# Shaping a minibinder against an Rrf2 family regulator

The target is an Rrf2 family transcriptional regulator from Bacteroides cellulosilyticus, and the sequence used here may cover just one domain of it.

Target sequence: MLTELTQTAIAVLCDISAGSHPYRTAQLHIDPEYLIGILTKLETGGLVRHRDTSFAETLSSYELVRPYTSISLLDILETLDEHLNCNYPTSEEMYQQYRAAANRLGIINHMTRIYLSEIKLNDL

The site is largely helical. It takes in the target's helix running from around Ala101 to Glu118, the nearby Leu84, Asn85, Met94 and Tyr98, and both ends of the chain. The binder is a 65-residue miniprotein with two helices, and at the outset it cannot be placed on the target with any confidence.

Starting binder: NAYEEMMEISQKIFEALDLLEPVIADKYPDDPKAAKEALRLIRQEKEDLREIGEFVEKLRKEREQ

The two are predicted to dock like this:
Amino acid sequence: MLTELTQTAIAVLCDISAGSHPYRTAQLHIDPEYLIGILTKLETGGLVRHRDTSFAETLSSYELVRPYTSISLLDILETLDEHLNCNYPTSEEMYQQYRAAANRLGIINHMTRIYLSEIKLNDL
Amino acid sequence: NAYEEMMEISQKIFEALDLLEPVIADKYPDDPKAAKEALRLIRQEKEDLREIGEFVEKLRKEREQ
């Protein structure tokens, strides 16, 4: 499920990538304290870094660590600790009693992670 | 193109989940909690895939305007 946190983080990353104006982030009318929290999570997760020459705590103070064509939706979800169902291991009880079904779900979860990794920031 | 390829992959995953759902129902053992959890996981993953596809399509259309 795409939470408000995930959608806001995508807007923030796209605006940082664009570099001049926070058009998408401004449309969301975000509490400044909430925005700072998102930037902190993105920096801690290694998707953005604070620019050496900036003294402000605004979007222009940050840059992407990797090209926007290489940051995936999977990277964003994992950075925010907003795991979709495909990131959870199957329960041990299900595996022990329904081994074939647990194996099939595991294969499908792997395919889903590949799909999420193919959706890049430039697709968003 | 890349967008069409991503949507094709998503559809194949959705179809695989659709096929898996009745298999679990047919092989339901004496442990209804495990079967219920497996079905919940399948349904949640289908909903997640649908929601992601709708979100990406919405953003793509907005950029074309």
């Amino acid at each position: 499920m795409l939470t408000e946190l995930t959608q806001t983080a995508i807007a923030v990353l796209c605006d940082i990538s664009a570099g001049s104006h926070p058009y998408r982030t401004a449309q969301l009318h975000i509490d400044p304290e909430y925005l700072i929290g998102i930037l902190t999570k993105l920096e801690t997760g290694g998707l953005v870094r604070h620019r050496d020459t900036s003294f402000a705590e605004t979007l222009s103070s940050y840059e992407l660590v990797r090209p926007y064509t290489s940051i995936s939706l999977l990277d964003i979800l994992e950075t925010l600790d907003e795991h979709l169902n495909c990131n959870y291991p199957t329960s041990e009880e299900m595996y022990q009693q329904y081994r074939a079904a647990a194996n099939r779900l595991g294969i499908i979860n792997h395919m889903t992670r590949i799909y999420l990794s193919e959706i890049k920031l430039n697709d968003l | 193109n890349a967008y069409e390829e991503m949507m094709e992959i998503s559809q194949k995953i959705f179809e695989a989940l659709d096929l898996l759902e009745p298999v679990i129902a047919d092989k339901y053992p004496d442990d209804p909690k495990a079967a219920k959890e497996a079905l919940r996981l399948i349904r949640q993953e289908k909903e997640d895939l649908r929601e992601i596809g709708e979100f990406v399509e919405k953003l793509r259309k907005e950029r074309e305007q």

Every structure and every effect on binding described here is computed, and none is measured. Each variant is built on the best design so far, called the reference, and compared with it.

## 1. Leucine 19 to glutamate

For binding to the target, changing leucine 19 to glutamate is predicted to be beneficial. The binder now takes up a definite position, with Glu19, on its first helix, just grazing the target's Arg104. A negative charge may suit that positive neighbour, though so faint a contact hardly explains the gain. This variant becomes the reference.

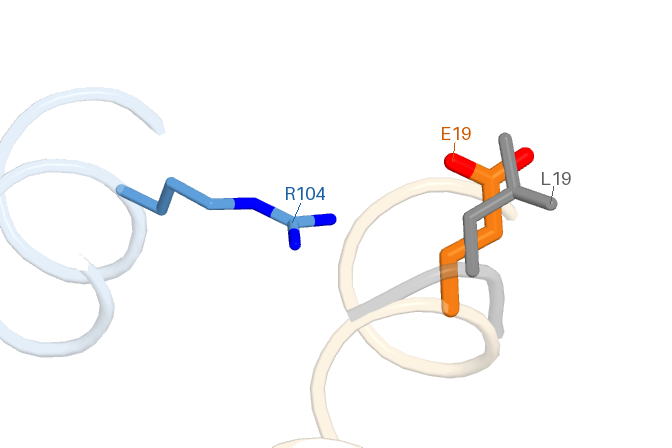
Leucine 19 to glutamate beside the target's Arg104, with the old side chain in gray, the new one in orange and the target in blue. Dashes in these pictures mark polar contacts in a single prediction; the description keeps to bonds found in a majority of the models.

## 2. Alanine 2 to lysine

As for alanine 2 to lysine, the binder ends up with better predicted binding. Alanine, at the start of the first helix, has no lasting contact. Lysine reaches the target's Asp123 to form a salt bridge and also hydrogen-bonds to the backbone of its Glu118. Length and positive charge probably both help, and Lys2 is kept.

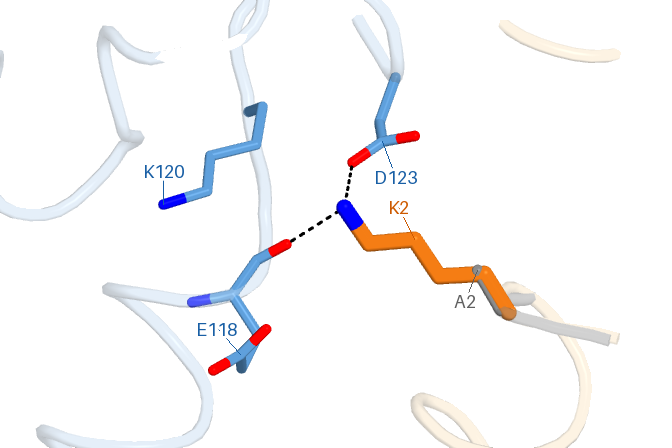
Alanine 2 to lysine, with the target's Glu118, Lys120 and Asp123.

## 3. Arginine 63 to glutamate

Due to the change of arginine 63 to glutamate, the modelled interaction is undermined. Near the end of the second helix, arginine hydrogen-bonds to the backbone of the target's Asn122, Asp123 and Leu124, despite the like charge of its Arg24 nearby. Glutamate holds none of these contacts, plausibly because it cannot donate hydrogen bonds to backbone carbonyls. Arg63 stays.

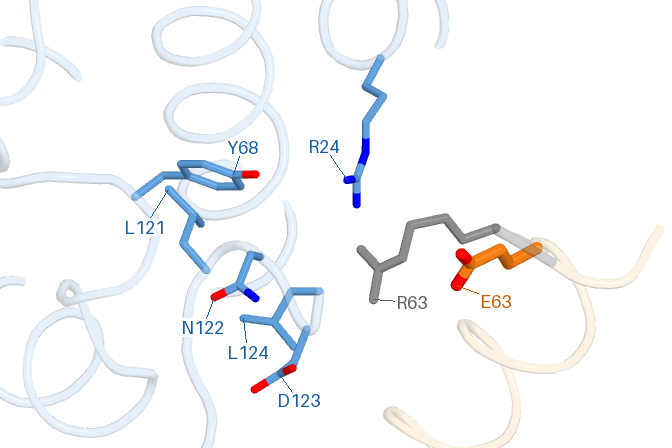
Arginine 63 to glutamate, with the target's Arg24, Asn122, Asp123 and Leu124.

## 4. Serine 10 to isoleucine

The serine 10 to isoleucine variant falls far below the reference in predicted binding. Both side chains rest against the target's Tyr115. With isoleucine, however, the binder's Ile13 and Leu49 lose that ring while its Met6 gains it, and its Arg63 drops a backbone hydrogen bond. The rigid, branched side chain may disturb the packing around the tyrosine. The reference is unchanged.

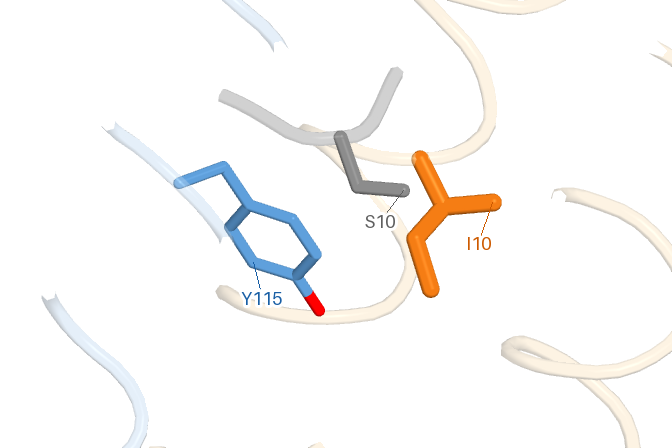
Serine 10 to isoleucine beside the target's Tyr115.

## 5. Alanine 38 to leucine and isoleucine 52 to valine

With alanine 38 to leucine and isoleucine 52 to valine included, the binder is expected to outbind the reference. Both lie on the second helix. Leu38 keeps alanine's contact with the target's Met94 and extends to Tyr98, while Val52 trades the target's Leu2 for Leu73, Tyr115 and Leu116. The binder's Glu37 and Leu41 also settle against Met94.

A closer hydrophobic fit is the likely reason, though neither substitution can be credited alone. Both carry forward.

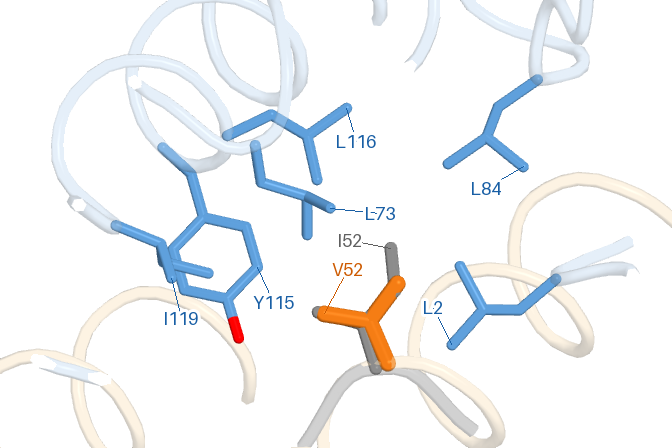
Isoleucine 52 to valine among the target's Leu2, Leu73, Tyr115 and Leu116.

## 6. Leucine 49 to glycine

For predicted binding, changing leucine 49 to glycine is harmful. Leucine lies against the target's Tyr115, and glycine has no side chain to take its place. The binder's Val52 also loses the target's Leu73. Glycine probably leaves a gap and may loosen the second helix, so Leu49 stays.

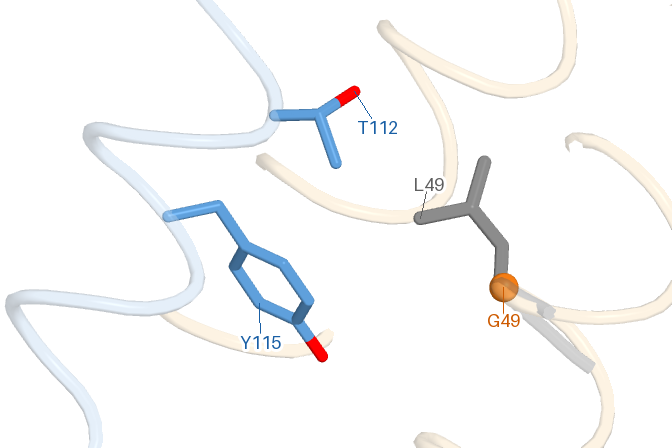
Leucine 49 to glycine, with the target's Thr112 and Tyr115.

## 7. Alanine 16 to glutamate and valine 52 to serine

As for alanine 16 to glutamate with valine 52 to serine, the binder is predicted to end up binding worse. Glu16 still touches the target's Ile108 and adds a salt bridge to Arg104. Ser52 hydrogen-bonds to the target's Tyr115 but gives up valine's packing with Leu73, Tyr115 and Leu116. The new polar bonds may not repay the cost of putting polar groups against greasy surfaces. Neither is kept.

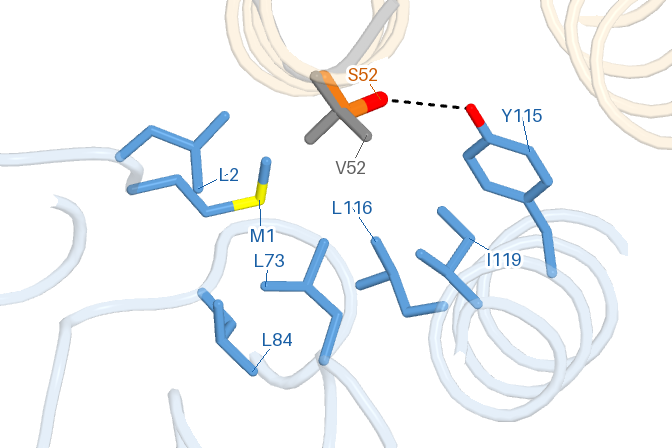
Valine 52 to serine among the target's Leu73, Tyr115 and Leu116.

## 8. Alanine 35 to glycine and phenylalanine 55 to histidine

Changing alanine 35 to glycine and phenylalanine 55 to histidine undermines the computed interaction. Gly35 loses only a glancing touch on the target's Tyr98, although glycine can also destabilize a helix. His55 keeps the target's Leu2 and Gln7 but loses Ile10, perhaps because its ring is smaller and more polar. Either could be responsible, and both are dropped.

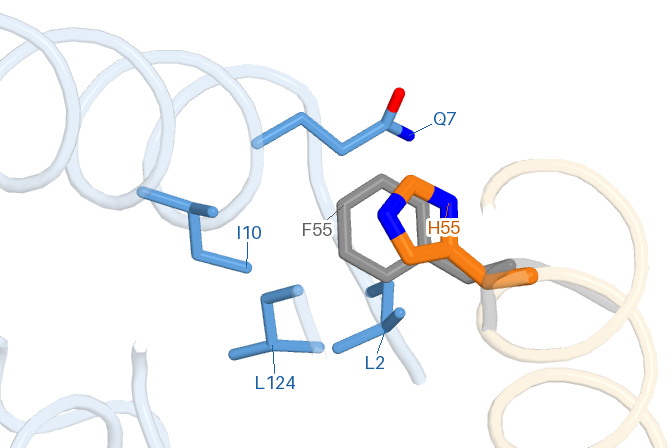
Phenylalanine 55 to histidine, with the target's Leu2, Gln7, Ile10 and Leu124.

## 9. Glutamate 19 to phenylalanine and arginine 63 to lysine

The variant with glutamate 19 to phenylalanine and arginine 63 to lysine parallels the reference in predicted binding. Phe19 finds no stable partner, where glutamate only brushed the target's Arg104. Lys63 hydrogen-bonds to the target's backbone at Asn122 instead of Asp123 and Leu124, suggesting that another long, positive donor can serve here. The reference stands.

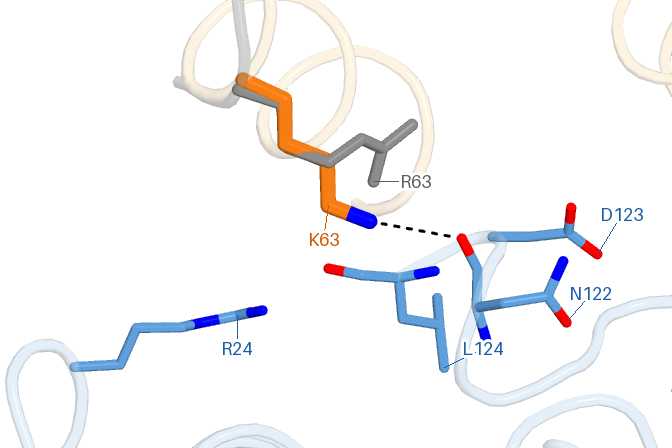
Arginine 63 to lysine, with the target's Arg24, Asn122, Asp123 and Leu124.

## 10. Leucine 41 to glutamate and phenylalanine 55 to leucine

As long as leucine 41 to glutamate and phenylalanine 55 to leucine are both included, the binder is expected to underperform the reference. Glu41 keeps its backbone hydrogen bond to the target's Asn85 but leaves Met94 and Leu105 for Tyr88. Leu55 holds the target's Gln7 and loses Leu2 and Ile10, although the binder's Leu59 picks up the latter. Weaker hydrophobic packing at either position could explain the result. Neither carries forward.

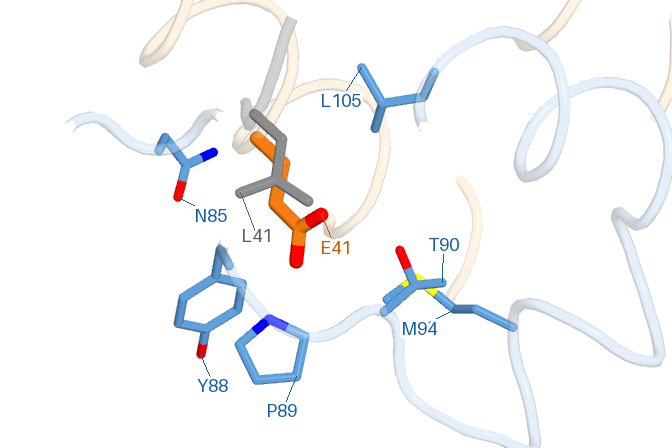
Leucine 41 to glutamate, with the target's Asn85, Tyr88, Met94 and Leu105.

## 11. Alanine 16 to isoleucine and glutamate 51 to tyrosine

For binding to the target, alanine 16 to isoleucine with glutamate 51 to tyrosine is predicted to be very harmful. Both gain local contacts: Ile16 adds the target's Met111 to Ile108, and Tyr51 lies over the target's Met1 and Leu2, hydrogen-bonding to Gln7 instead of the Leu2 backbone.

Elsewhere, the binder's Lys2, Ile13 and Glu37 lose their packing against the target's Asp123, Tyr115 and Met94, respectively. The added bulk may shift the whole binder. Both are discarded.

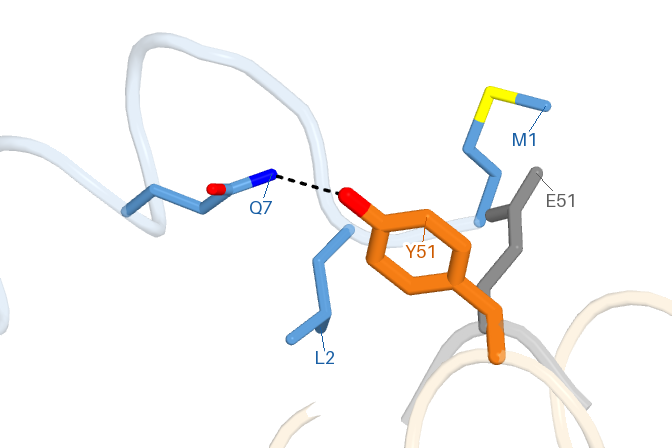
Glutamate 51 to tyrosine, with the target's Met1, Leu2 and Gln7.

## 12. Leucine 41 to isoleucine and glutamate 45 to glutamine

As for leucine 41 to isoleucine with glutamate 45 to glutamine, predicted binding ends up about as good as before. Gln45 preserves the contact with the target's Cys86 and the hydrogen bond to Thr112, so the charge may be dispensable. Ile41 loses the target's Met94 and Leu105 and only skims Asn85. The contacts do not explain why this costs so little. The reference remains.

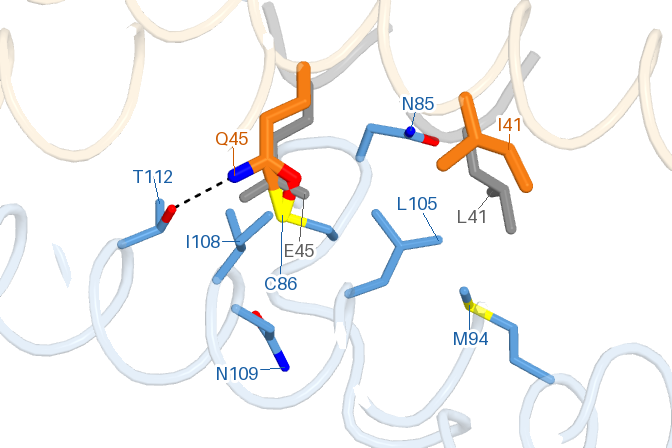
Glutamate 45 to glutamine and leucine 41 to isoleucine, with the target's Asn85, Cys86, Met94, Leu105 and Thr112.

## 13. Aspartate 48 to leucine

Changing aspartate 48 to leucine leaves the modelled interaction about as strong as before. Aspartate hydrogen-bonds to the backbone of the target's Met1 and Asn85 and touches Leu84, whereas leucine simply leans on Met1. A few contacts shift or disappear elsewhere along the second helix. Hydrophobic contact may offset the lost bonds, but with no gain, Asp48 stays.

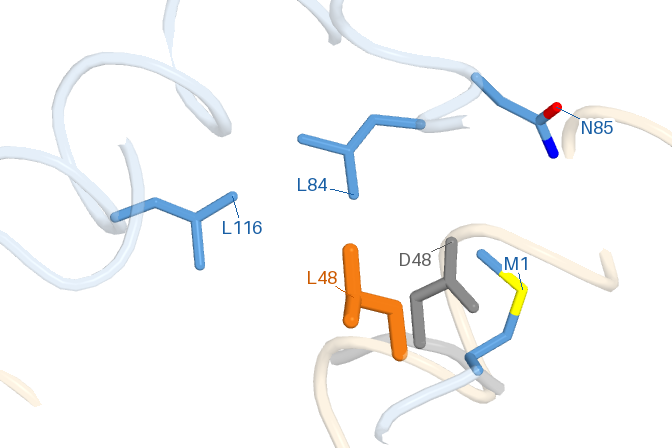
Aspartate 48 to leucine, with the target's Met1, Leu84, Asn85 and Leu116.

## 14. Serine 10 to histidine and isoleucine 24 to alanine

The variant with serine 10 to histidine and isoleucine 24 to alanine underperforms the reference in predicted binding. His10 meets the target's Tyr115 as serine does, while the shorter Ala24 no longer reaches the target's Ala101. The binder's Arg63 also loses its hydrogen bond to the target's Leu124 backbone. Those losses may account for the decline, and neither substitution is kept.

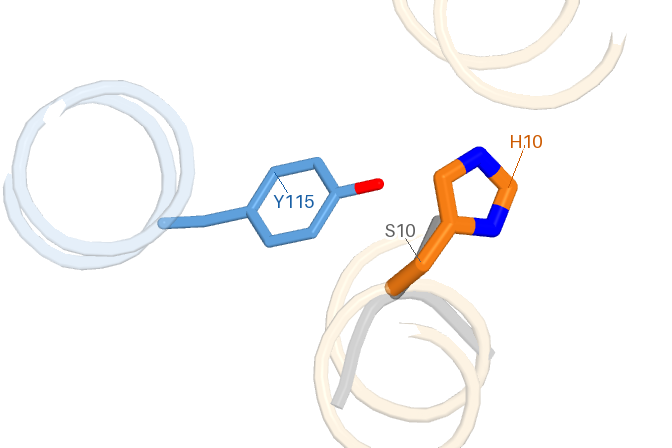
Serine 10 to histidine beside the target's Tyr115.

## 15. Alanine 16 to tyrosine and leucine 49 to tyrosine

With alanine 16 to tyrosine and leucine 49 to tyrosine included, the binder is expected to bind far worse than the reference. It no longer has a reliable placement, so there are no new contacts to read. Ala16 and Leu49 normally sit against the target's Ile108 and Tyr115, respectively, where large rings may not fit. The original residues stay.

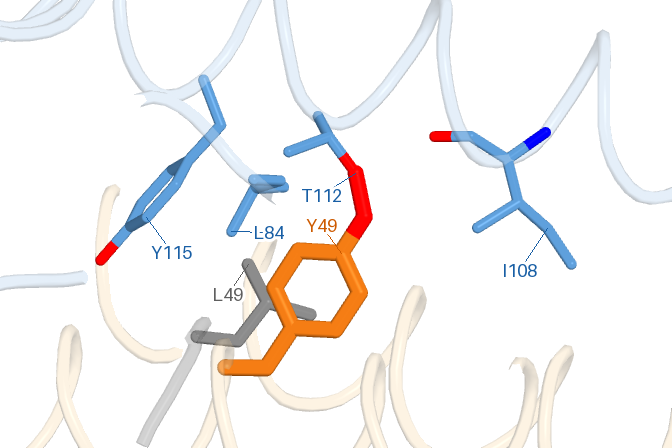
Leucine 49 to tyrosine, with the target's Leu84, Ile108, Thr112 and Tyr115.

## 16. Alanine 34 to tyrosine and arginine 63 to asparagine

For computed binding, alanine 34 to tyrosine with arginine 63 to asparagine is harmful. Tyr34 adds the target's Gln97 to its contact with Tyr98, but the binder's Glu37 and Leu41 lose the target's Met94. Asn63 seems too short for arginine's backbone hydrogen bonds and merely grazes the target's Arg24 and Leu124. Either change may contribute, and both are set aside.

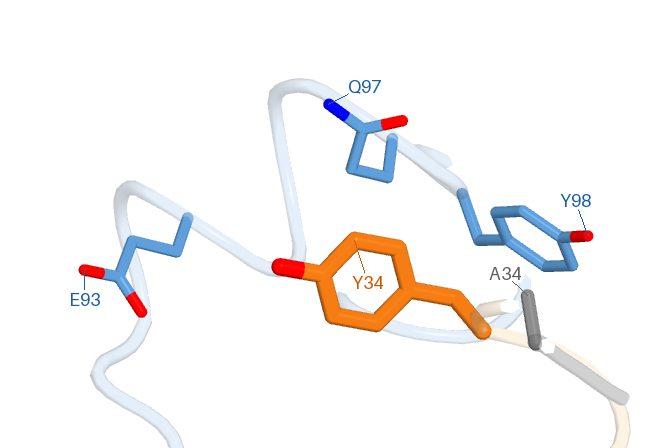
Alanine 34 to tyrosine, with the target's Glu93, Gln97 and Tyr98.

## 17. Serine 10 to arginine and leucine 20 to phenylalanine

Due to serine 10 to arginine and leucine 20 to phenylalanine together, the predicted interaction is reinforced. Phe20 retains the target's Ala101, Arg104 and Leu105, and its broader ring also covers Ile108. Arg10 stays against the target's Tyr115, where its flexible chain may fit more easily than isoleucine or histidine.

The gain comes even though the binder's Ile24 and Leu38 lose the target's Ala101 and Tyr98, respectively. The two contributions cannot be separated, and both substitutions enter the reference.

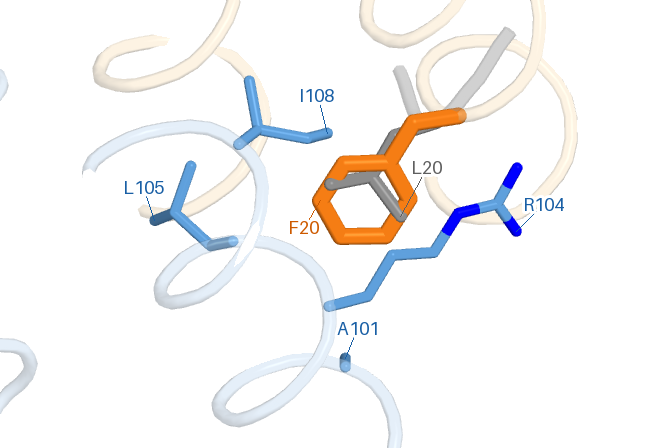
Leucine 20 to phenylalanine, with the target's Ala101, Arg104, Leu105 and Ile108.

## 18. Methionine 6 to leucine and glutamate 51 to serine

Changing methionine 6 to leucine and glutamate 51 to serine strengthens the modelled interaction. Methionine touches only the target's Ile119, while leucine also meets Tyr115 and Glu118. Ser51 maintains glutamate's contact with the target's Met1 and its hydrogen bond to the Leu2 backbone. Fuller packing, a more compact polar group or both may help. The pair is kept.

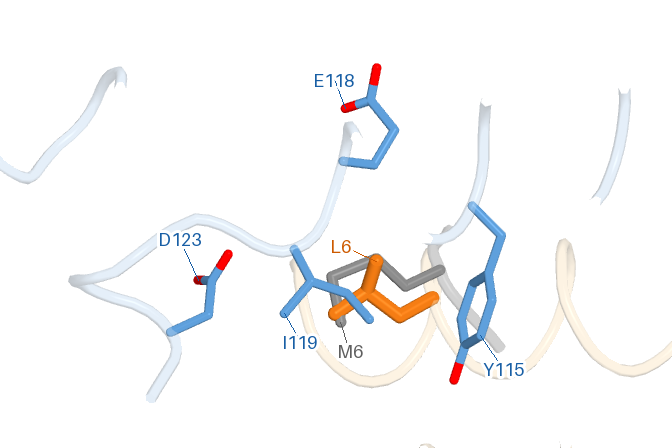
Methionine 6 to leucine, with the target's Tyr115, Glu118, Ile119 and Asp123.

## What this target wants from a binder

The best design carries Lys2, Leu6, Arg10, Glu19, Phe20, Leu38, Ser51 and Val52. It has a confidently modelled interface and is predicted to bind far better than the starting design.

Final binder: NKYEELMEIRQKIFEALDEFEPVIADKYPDDPKAAKELLRLIRQEKEDLRSVGEFVEKLRKEREQ

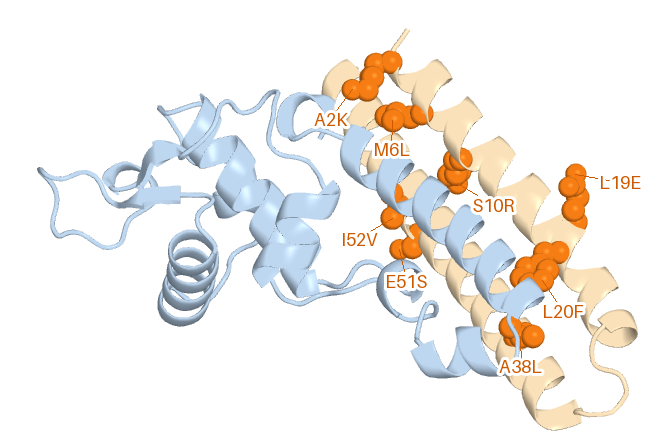
The final complex, with the target in pale blue, the binder in pale orange and side chains that differ from the start as orange spheres.

The predictions favor medium-sized hydrophobic side chains around the target's Tyr115, supplied by the binder's Leu6, Ile9, Ile13, Leu49 and Val52. On either side, the binder's Phe20 covers the target's Ala101 to Ile108, its Leu38 and Leu41 meet the target's Met94, and its Phe55 rests on the target's Leu2 and Ile10.

Near the target's C-terminus, they favor long, positive hydrogen-bond donors at binder positions 2 and 63. Polar residues at binder positions 45, 48 and 51 supply further hydrogen bonds, but none appears to need a negative charge, and position 48 also accepts leucine.

The clearest things to avoid in the binder are isoleucine at 10, glycine at 49 and glutamate at 63. Paired substitutions also argue, less directly, against enlarging Ala16, making positions 41 or 52 polar, and shrinking Phe55. A larger side chain can gain contacts of its own while predicted binding falls, so each substitution needs to be judged across the whole interface.